Nanobody variants against a Cytophagales STAS/SEC14 domain-containing protein

The surface this nanobody covered is a largely hydrophobic helical patch, bordered by loops and a few charged side chains, on a STAS/SEC14 domain-containing protein from Cytophagales. All structures and binding outcomes here were computed, and none was checked by experiment.

Target sequence: MQDTFSNKIVNIGYDAKLQIMRINYKGFGVSELYREAVTKSFEIAYKYLCNRWLITQAEFRGVSPQDSHWLTNEWGPYIAAKYKEKGIARRKTAVVKADNVFTDYIAEKVAEGLQNSEECQFFDNEEAALAWLLA

Starting nanobody: QVQLQESGGGLVQAGGSLRLSCAASGTIVSIYPMGWYRQAPGKQREWVAGIVPDGRTGYADFVKGRFTISRDNAKNTVFLQMNSLKPEDTAVYYCNRNDVSPDGGEGPWGKGTQVTVSS

The predicted pose of the binder on its target:
């Protein structure tokens, strides 16, 4: 893993062997930590021009309505425009389901809000997620 | 001004059952994730069960198989059916939305409903 970043709620890195982003949410945090996580995810991804993202959700994570609105109306369109500017294909995001009903529901609602900025699918395990993401 | 009113608690012997109700106003229980939480004296409030708008449910390990969360959208009410109660289930039970915090429900919290399970 290259160019790793970590805060209280996330581990992020670029997997150079598979040419994917690996983003693991590992805890709860306030809005600042969440926005730092998504901002760093894009910074690293853009450095490598990486449009294939793997998200794993090891622990429960919530998104405030304000953060959800910012993601769907500002952050998502912004990163989509940056990829288009470089001629890079639309982002593919594979999400490995948590075993928590709130975490999965929240992630699904965020994915619905980002549907114009990415192609997103949910998987029961990492193996299935990687198979789809690398196809 | 979300108002959540819990009821249905009481004193019950171990092995018994209770059904808790959470009547809501100022919010709609069918469009937000809703949860039941509990707090025993001297302990932190803990999540017990949740229901999301599409009807999926989830449970804490310590109540799985014994408790069932449900809702009646026409009555704007969430329920917790508690079976096979144990003394360690003794706590004040609260309902709340789970839509604004990574840590679970946010205030304001109601008074809750006391559940006391005697051995």
């Amino acid at each position: 893993m290259q160019d790793t970043f970590s805060n209280k709620i996330v581990n992020i890195g670029y997997d150079a062997k598979l040419q994917i982003m690996r983003i693991n949410y590992k805890g709860f945090g306030v809005s600042e930590l969440y926005r730092e996580a998504v901002t760093k995810s894009f910074e690293i991804a853009y450095k490598y021009l990486c449009n294939r993202w793997l998200i794993t959700q090891a622990e429960f994570r919530g998104v405030s309505p304000q953060d959800s609105h910012w993601l769907t109306n500002e952050w998502g369109p912004y990163i989509a425009a940056k990829y288009k500017e470089k001629g890079i294909a639309r982002r593919k995001t594979a999400v490995v389901k948590a075993d928590n009903v709130f975490t999965d529901y929240i992630a699904e609602k965020v994915a619905e809000g980002l549907q114009n900025s990415e192609e997103c699918q949910f998987f029961d395990n990492e193996e299935a997620a990687l198979a789809w993401l690398l196809a | 001004q979300v108002q959540l009113q819990e009821s249905g608690g009481g004193l019950v012997q171990a092995g018994g059952s209770l059904r808790l109700s959470c009547a809501a106003s100022g919010t709609i229980v069918s469009i937000y994730p809703m949860g039941w939480y509990r707090q025993a004296p001297g302990k932190q409030r803990e999540w017990v069960a949740g229901i999301v708008p599409d009807g999926r449910t989830g449970y804490a390990d310590f109540v799985k198989g014994r408790f069932t969360i449900s809702r009646d959208n026409a009555k704007n009410t969430v329920f917790l059916q508690m079976n096979s109660l144990k003394p360690e289930d003794t706590a004040v039970y609260y309902c709340n939305r789970n839509d604004v915090s990574p840590d679970g429900g946010e205030g304001p919290w109601g008074k809750g409903t006391q559940v006391t399970v005697s051995s």

Residues are numbered sequentially along each chain, not by an antibody scheme. At the start, the binder's Pro33, Trp47, Val52, Pro53 and Asn98 gathered around the target's Val101, Phe102 and Tyr105. Binder Arg56 formed a salt bridge with target Glu108, which also lay near the like charge of binder Asp54, and binder Pro102 rested on target Phe28. Each variant was made from, and compared with, the best design up to that point, called the parent sequence.

1. G58V, in CDR2, was predicted to diminish binding. Gly58 had only grazed the target's Val101, and with valine there the complex could not be modelled with confidence. A branched side chain may have lacked room, or the backbone may have needed glycine's flexibility.

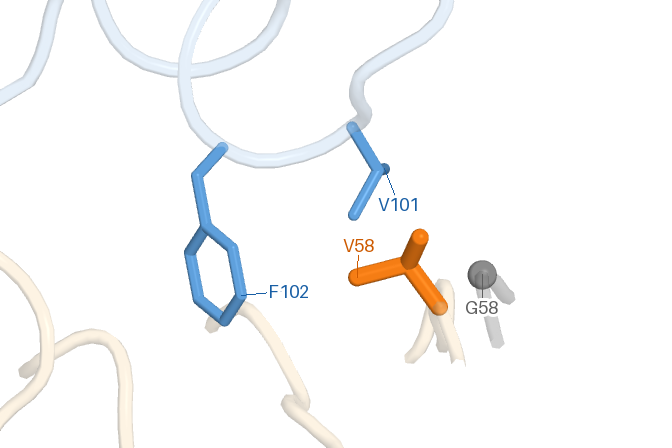
G58V near target Val101 and Phe102, with the old side chain in gray, the new one in orange and target residues in blue. Each close-up shows one of several predicted models, with close polar atoms joined by dashes; only those that persist from model to model count as bonds in the text.

2. With G35Q/I51L, in CDR1 and CDR2, predicted affinity fell. Gln35 lay against the target's Phe102, which the glycine had hardly reached, while Leu51 remained as marginal a contact as the isoleucine. The binder shifted, bringing its Trp47 against target Arg61 and its Asn98 into a hydrogen bond with that residue's backbone. These added contacts do not explain the loss, and neither swap can be blamed alone.

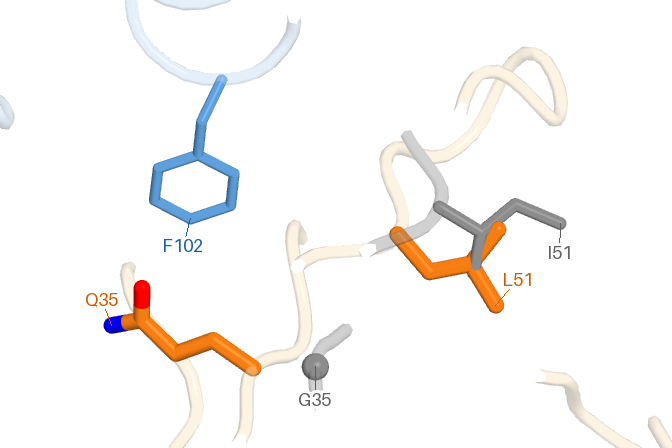
G35Q/I51L beside target Phe102.

3. G50V, in CDR2, left predicted affinity essentially unchanged. The glycine had brushed the target's Val101 and Phe102, but the valine kept no consistent contact. The binder moved so that its Trp47 and Val52 left Phe102 while its Val100 reached target Phe28, perhaps an even trade. The parent sequence was retained.

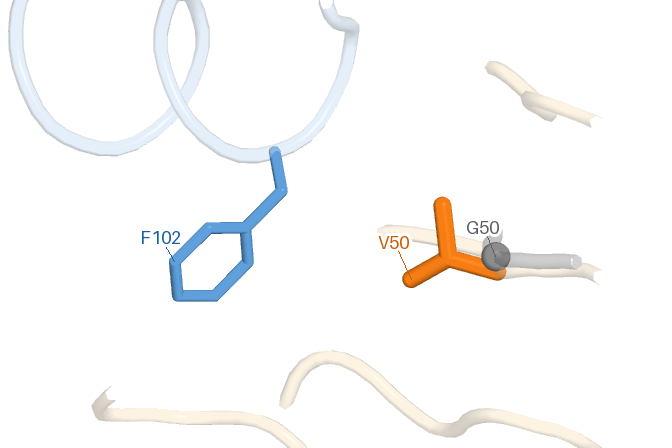
G50V with target Phe102.

4. I51P/G104D was expected to reduce affinity sharply. Ile51 in CDR2 had scarcely met the target's Phe102, Gly104 in CDR3 had no lasting contact, and the variant had no reliable placement. Proline removes a backbone hydrogen-bond donor and could have distorted the strand leading into the CDR2 loop, although the new aspartate may also have contributed.

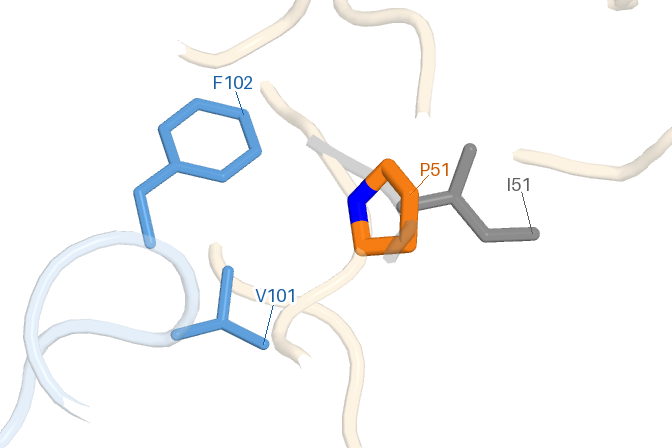
I51P near target Val101 and Phe102, with the variant laid onto the earlier design's pose.

5. Predicted affinity dropped with P33F. This CDR1 proline had sat against the target's Phe102 and Tyr105, and its replacement left the binding mode uncertain. A large, rigid ring was probably hard to fit beside two aromatics already there.

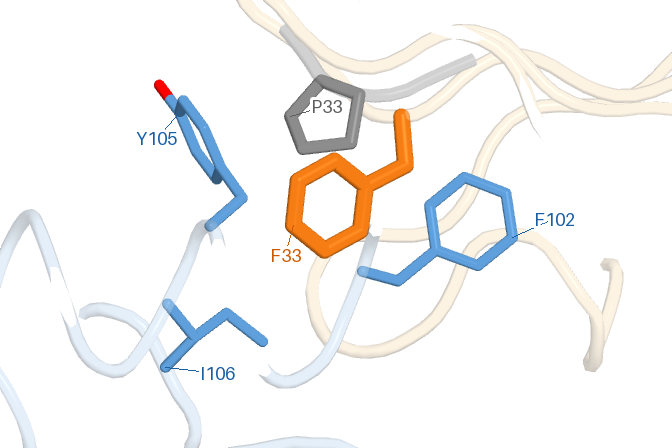
P33F among target Phe102, Tyr105 and Ile106.

6. V52I/N98Q was predicted to diminish binding. Ile52 in CDR2 met the same target residues as the valine, Val101, Phe102 and Tyr105, and Gln98 in CDR3 stayed on Phe102, but the pose moved. Each swap added a carbon without finding a new partner. That may have disturbed a close fit, though the contacts leave the cause open.

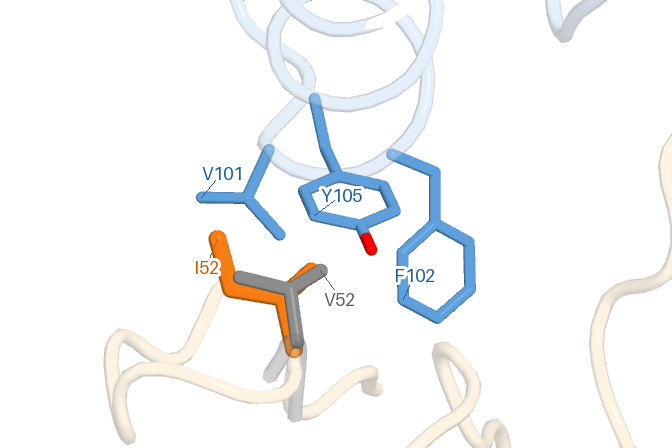
V52I against target Val101, Phe102 and Tyr105.

7. P33L/P102D was predicted to boost binding, and became the parent sequence. Leu33 kept the contacts with the target's Phe102 and Tyr105 and extended to Ile106, plausibly because a flexible aliphatic chain could settle where phenylalanine could not. In CDR3, Asp102 gave up the proline's contact with target Phe28 and only skimmed Val30. As the binder repositioned, its Asp54 met target Tyr105, its Val100 met Gly62, and its Asn98 hydrogen-bonded to the Arg61 backbone. The gain belonged to the pair, since neither swap was tested alone.

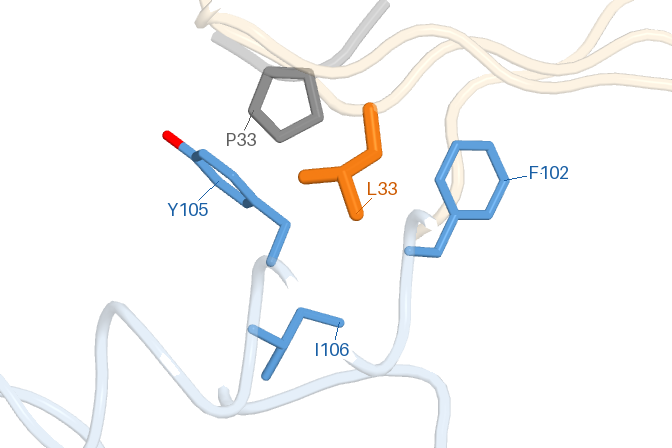
P33L with target Phe102, Tyr105 and Ile106.

8. Predicted affinity fell steeply with G50I. Where the CDR2 glycine had lightly touched the target's Val101 and Phe102, isoleucine yielded no dependable model of the complex. Valine had been tolerated in the starting design, though with a shift in pose, so the space here may have been too tight for anything larger.

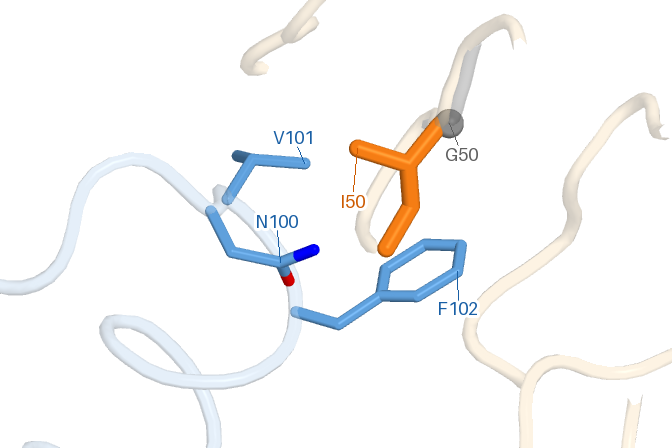
G50I near target Asn100, Val101 and Phe102, with the variant laid onto the earlier design's pose.

9. P53D, also in CDR2, was expected to reduce affinity greatly. The proline had lain against the target's Tyr105, and the aspartate variant could not be placed convincingly. The swap exchanged a rigid, nonpolar ring for a charge next to the binder's own Asp54, which probably cost both packing and loop shape.

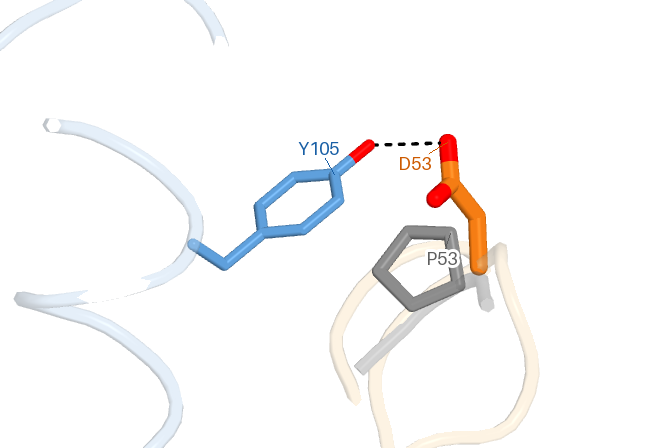
P53D beside target Tyr105.

10. With N98Y, predicted affinity rose, and the swap joined the parent sequence. Like the asparagine, Tyr98 in CDR3 hydrogen-bonded to the backbone of target Arg61 and leaned on Phe102, but it also reached Ile106. Binder Val100 gained a contact with Arg61 as well. Tyrosine seemed well suited to this boundary between helix and loop, offering a ring for the hydrophobic patch while still able to hydrogen-bond.

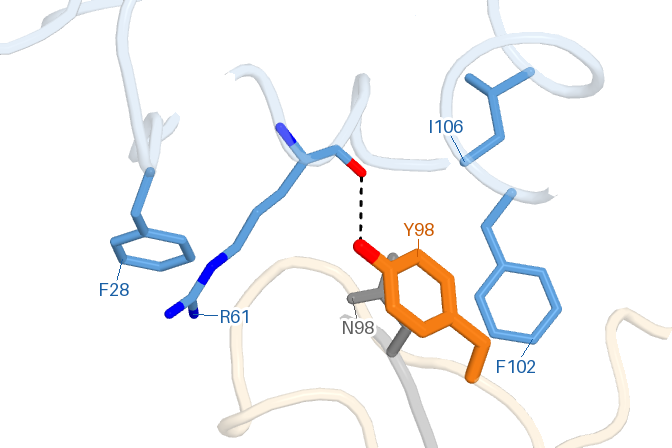
N98Y among target Phe28, Arg61, Phe102 and Ile106.

11. V52F was predicted to diminish binding severely. The CDR2 valine had nestled against the target's Val101, Phe102 and Tyr105, whereas phenylalanine gave no trustworthy arrangement of the two proteins. The site was probably already filled, a reading consistent with the earlier loss when isoleucine was tried here as part of a pair.

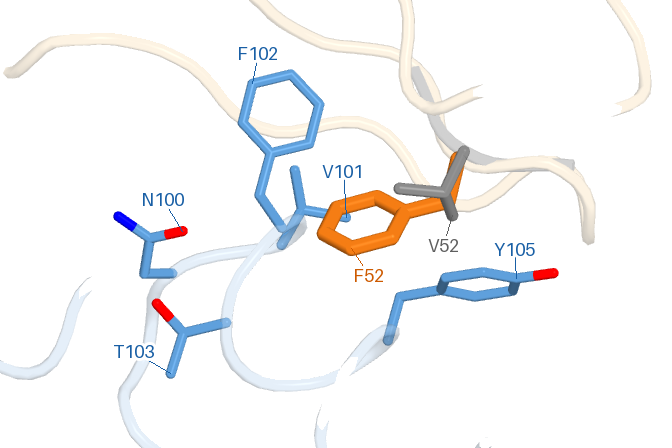
V52F near target Val101, Phe102 and Tyr105, with the variant laid onto the earlier design's pose.

12. G50I, tried again now that the parent sequence carried Tyr98, was once more expected to reduce affinity sharply. The glycine's faint contact with the target's Val101 and Phe102 again gave way to an unresolved pose. The repeat supported the idea that a residue making little contact can matter by leaving room.

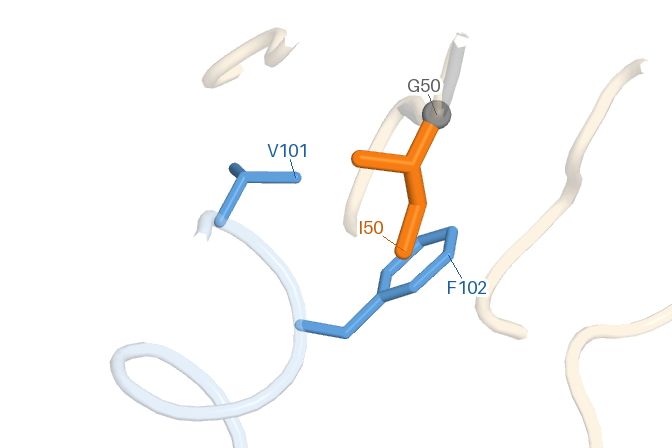
G50I near target Val101 and Phe102, with the variant laid onto the earlier design's pose.

13. P53T brought a large fall in predicted affinity. Threonine replaced the proline's packing on target Tyr105 with a hydrogen bond to it. Binder Val100 lost the target's Arg61 and Ser64, and binder Asp54 moved away from Glu108. Neither the new bond nor the separation of like charges compensated, which suggested, as aspartate had, that proline's nonpolar face or its hold on CDR2 was important.

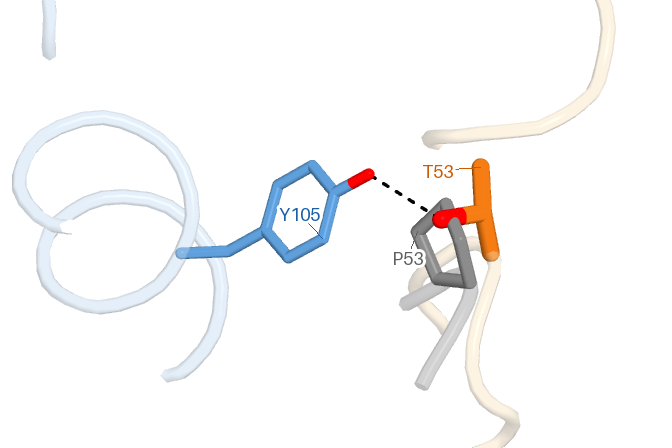
P53T beside target Tyr105.

14. G105S, in CDR3, was expected to enhance affinity and was carried into the parent sequence. Neither glycine nor serine held a steady contact with the target. Nearby, however, binder Asp102 settled against target Ser31, formed a backbone-to-backbone hydrogen bond with it and hydrogen-bonded to Ser64, while binder Val100 let go of Arg61. The effect was presumably indirect, with serine restricting a glycine-rich loop to a more useful shape.

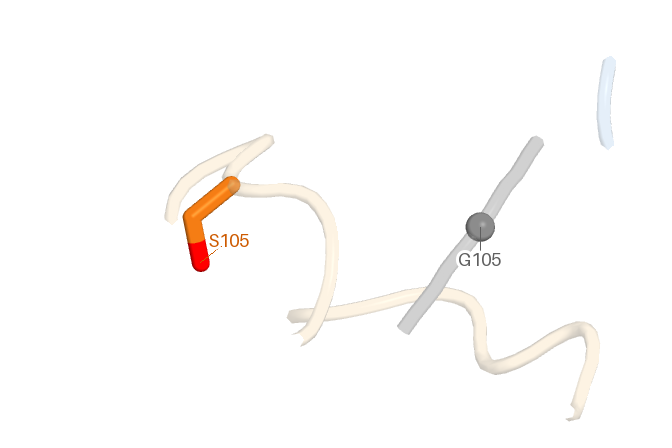
G105S, with the old binder laid onto the new pose and no target residue close enough to be drawn.

15. M34R, in CDR1, was predicted to diminish binding by a wide margin. Methionine and arginine both made only glancing contact with the target's Phe102, so the interface offered no explanation. This position usually points into a nanobody's core, where a charge would be poorly accommodated.

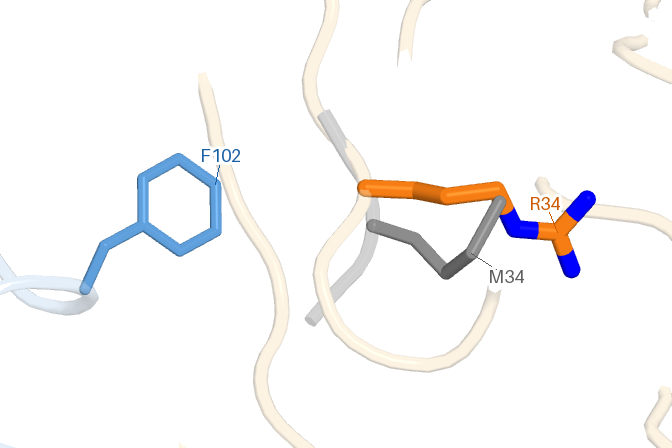
M34R near target Phe102.

16. With L33A/D102G, predicted affinity fell a long way. Ala33 still touched the target's Phe102 and Tyr105 but no longer reached Ile106. Binder Asp102 had engaged target Ser31, Ser64 and Gln66 despite the nearby negative charge of Asp67, and Gly102 replaced all this with a backbone hydrogen bond to His69. The binder shifted, its Trp47 meeting target Arg61 while its Asp54 left Tyr105 and Glu108 and its Val100 left Gly62. Both swaps removed contacts, so their shares of the loss could not be separated.

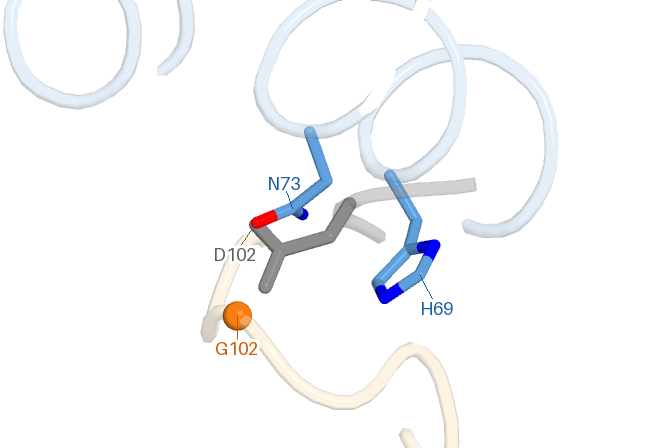
D102G near target His69 and Asn73, with the old binder laid onto the new pose.

The best design was variant 14, which combined P33L/N98Y/P102D/G105S. Its predicted binding was far stronger than that of the starting nanobody, and its interface was modelled with confidence.

Final nanobody: QVQLQESGGGLVQAGGSLRLSCAASGTIVSIYLMGWYRQAPGKQREWVAGIVPDGRTGYADFVKGRFTISRDNAKNTVFLQMNSLKPEDTAVYYCNRYDVSDDGSEGPWGKGTQVTVSS

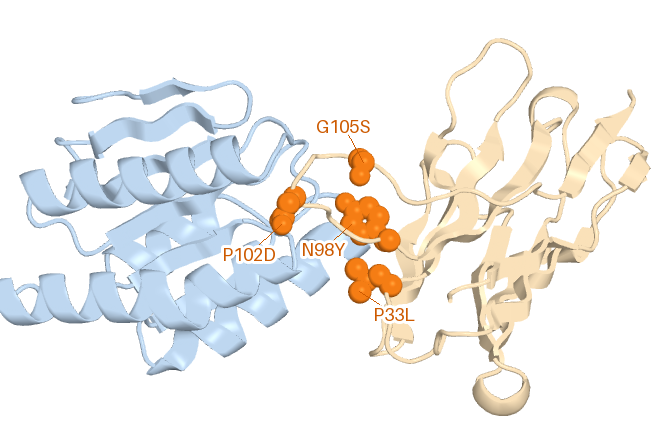
The final complex, with the target in pale blue, the binder in pale orange and the side chains that differ from the start as orange spheres.

On this target, the predictions favored close, well-sized hydrophobic cover of Val101, Phe102, Tyr105 and Ile106. The binder supplied it with a flexible aliphatic chain at 33, the framework's Trp47, a compact valine at 52 and proline at 53, along with a tyrosine at 98 that also hydrogen-bonded to the target's Arg61 backbone.

Around that patch, the favored design had binder Val100 lying along target Gly62 to Ser64, and Asp102 hydrogen-bonding to Ser31 and Ser64, apparently helped by serine at binder position 105. Salt bridges joined binder Arg56 to target Glu108 and binder Glu106 to target Arg61, although no swap tested either.

The predictions argued against aromatic rings at binder positions 33 and 52, isoleucine at 50, valine at 58, polar replacements for Pro53 and a charge at 34. They also disfavored trimming Leu33 and Asp102 together. Added bulk appeared to help where it reached more of the target, as at Ile106, provided the fit around Phe102 and Tyr105 was preserved.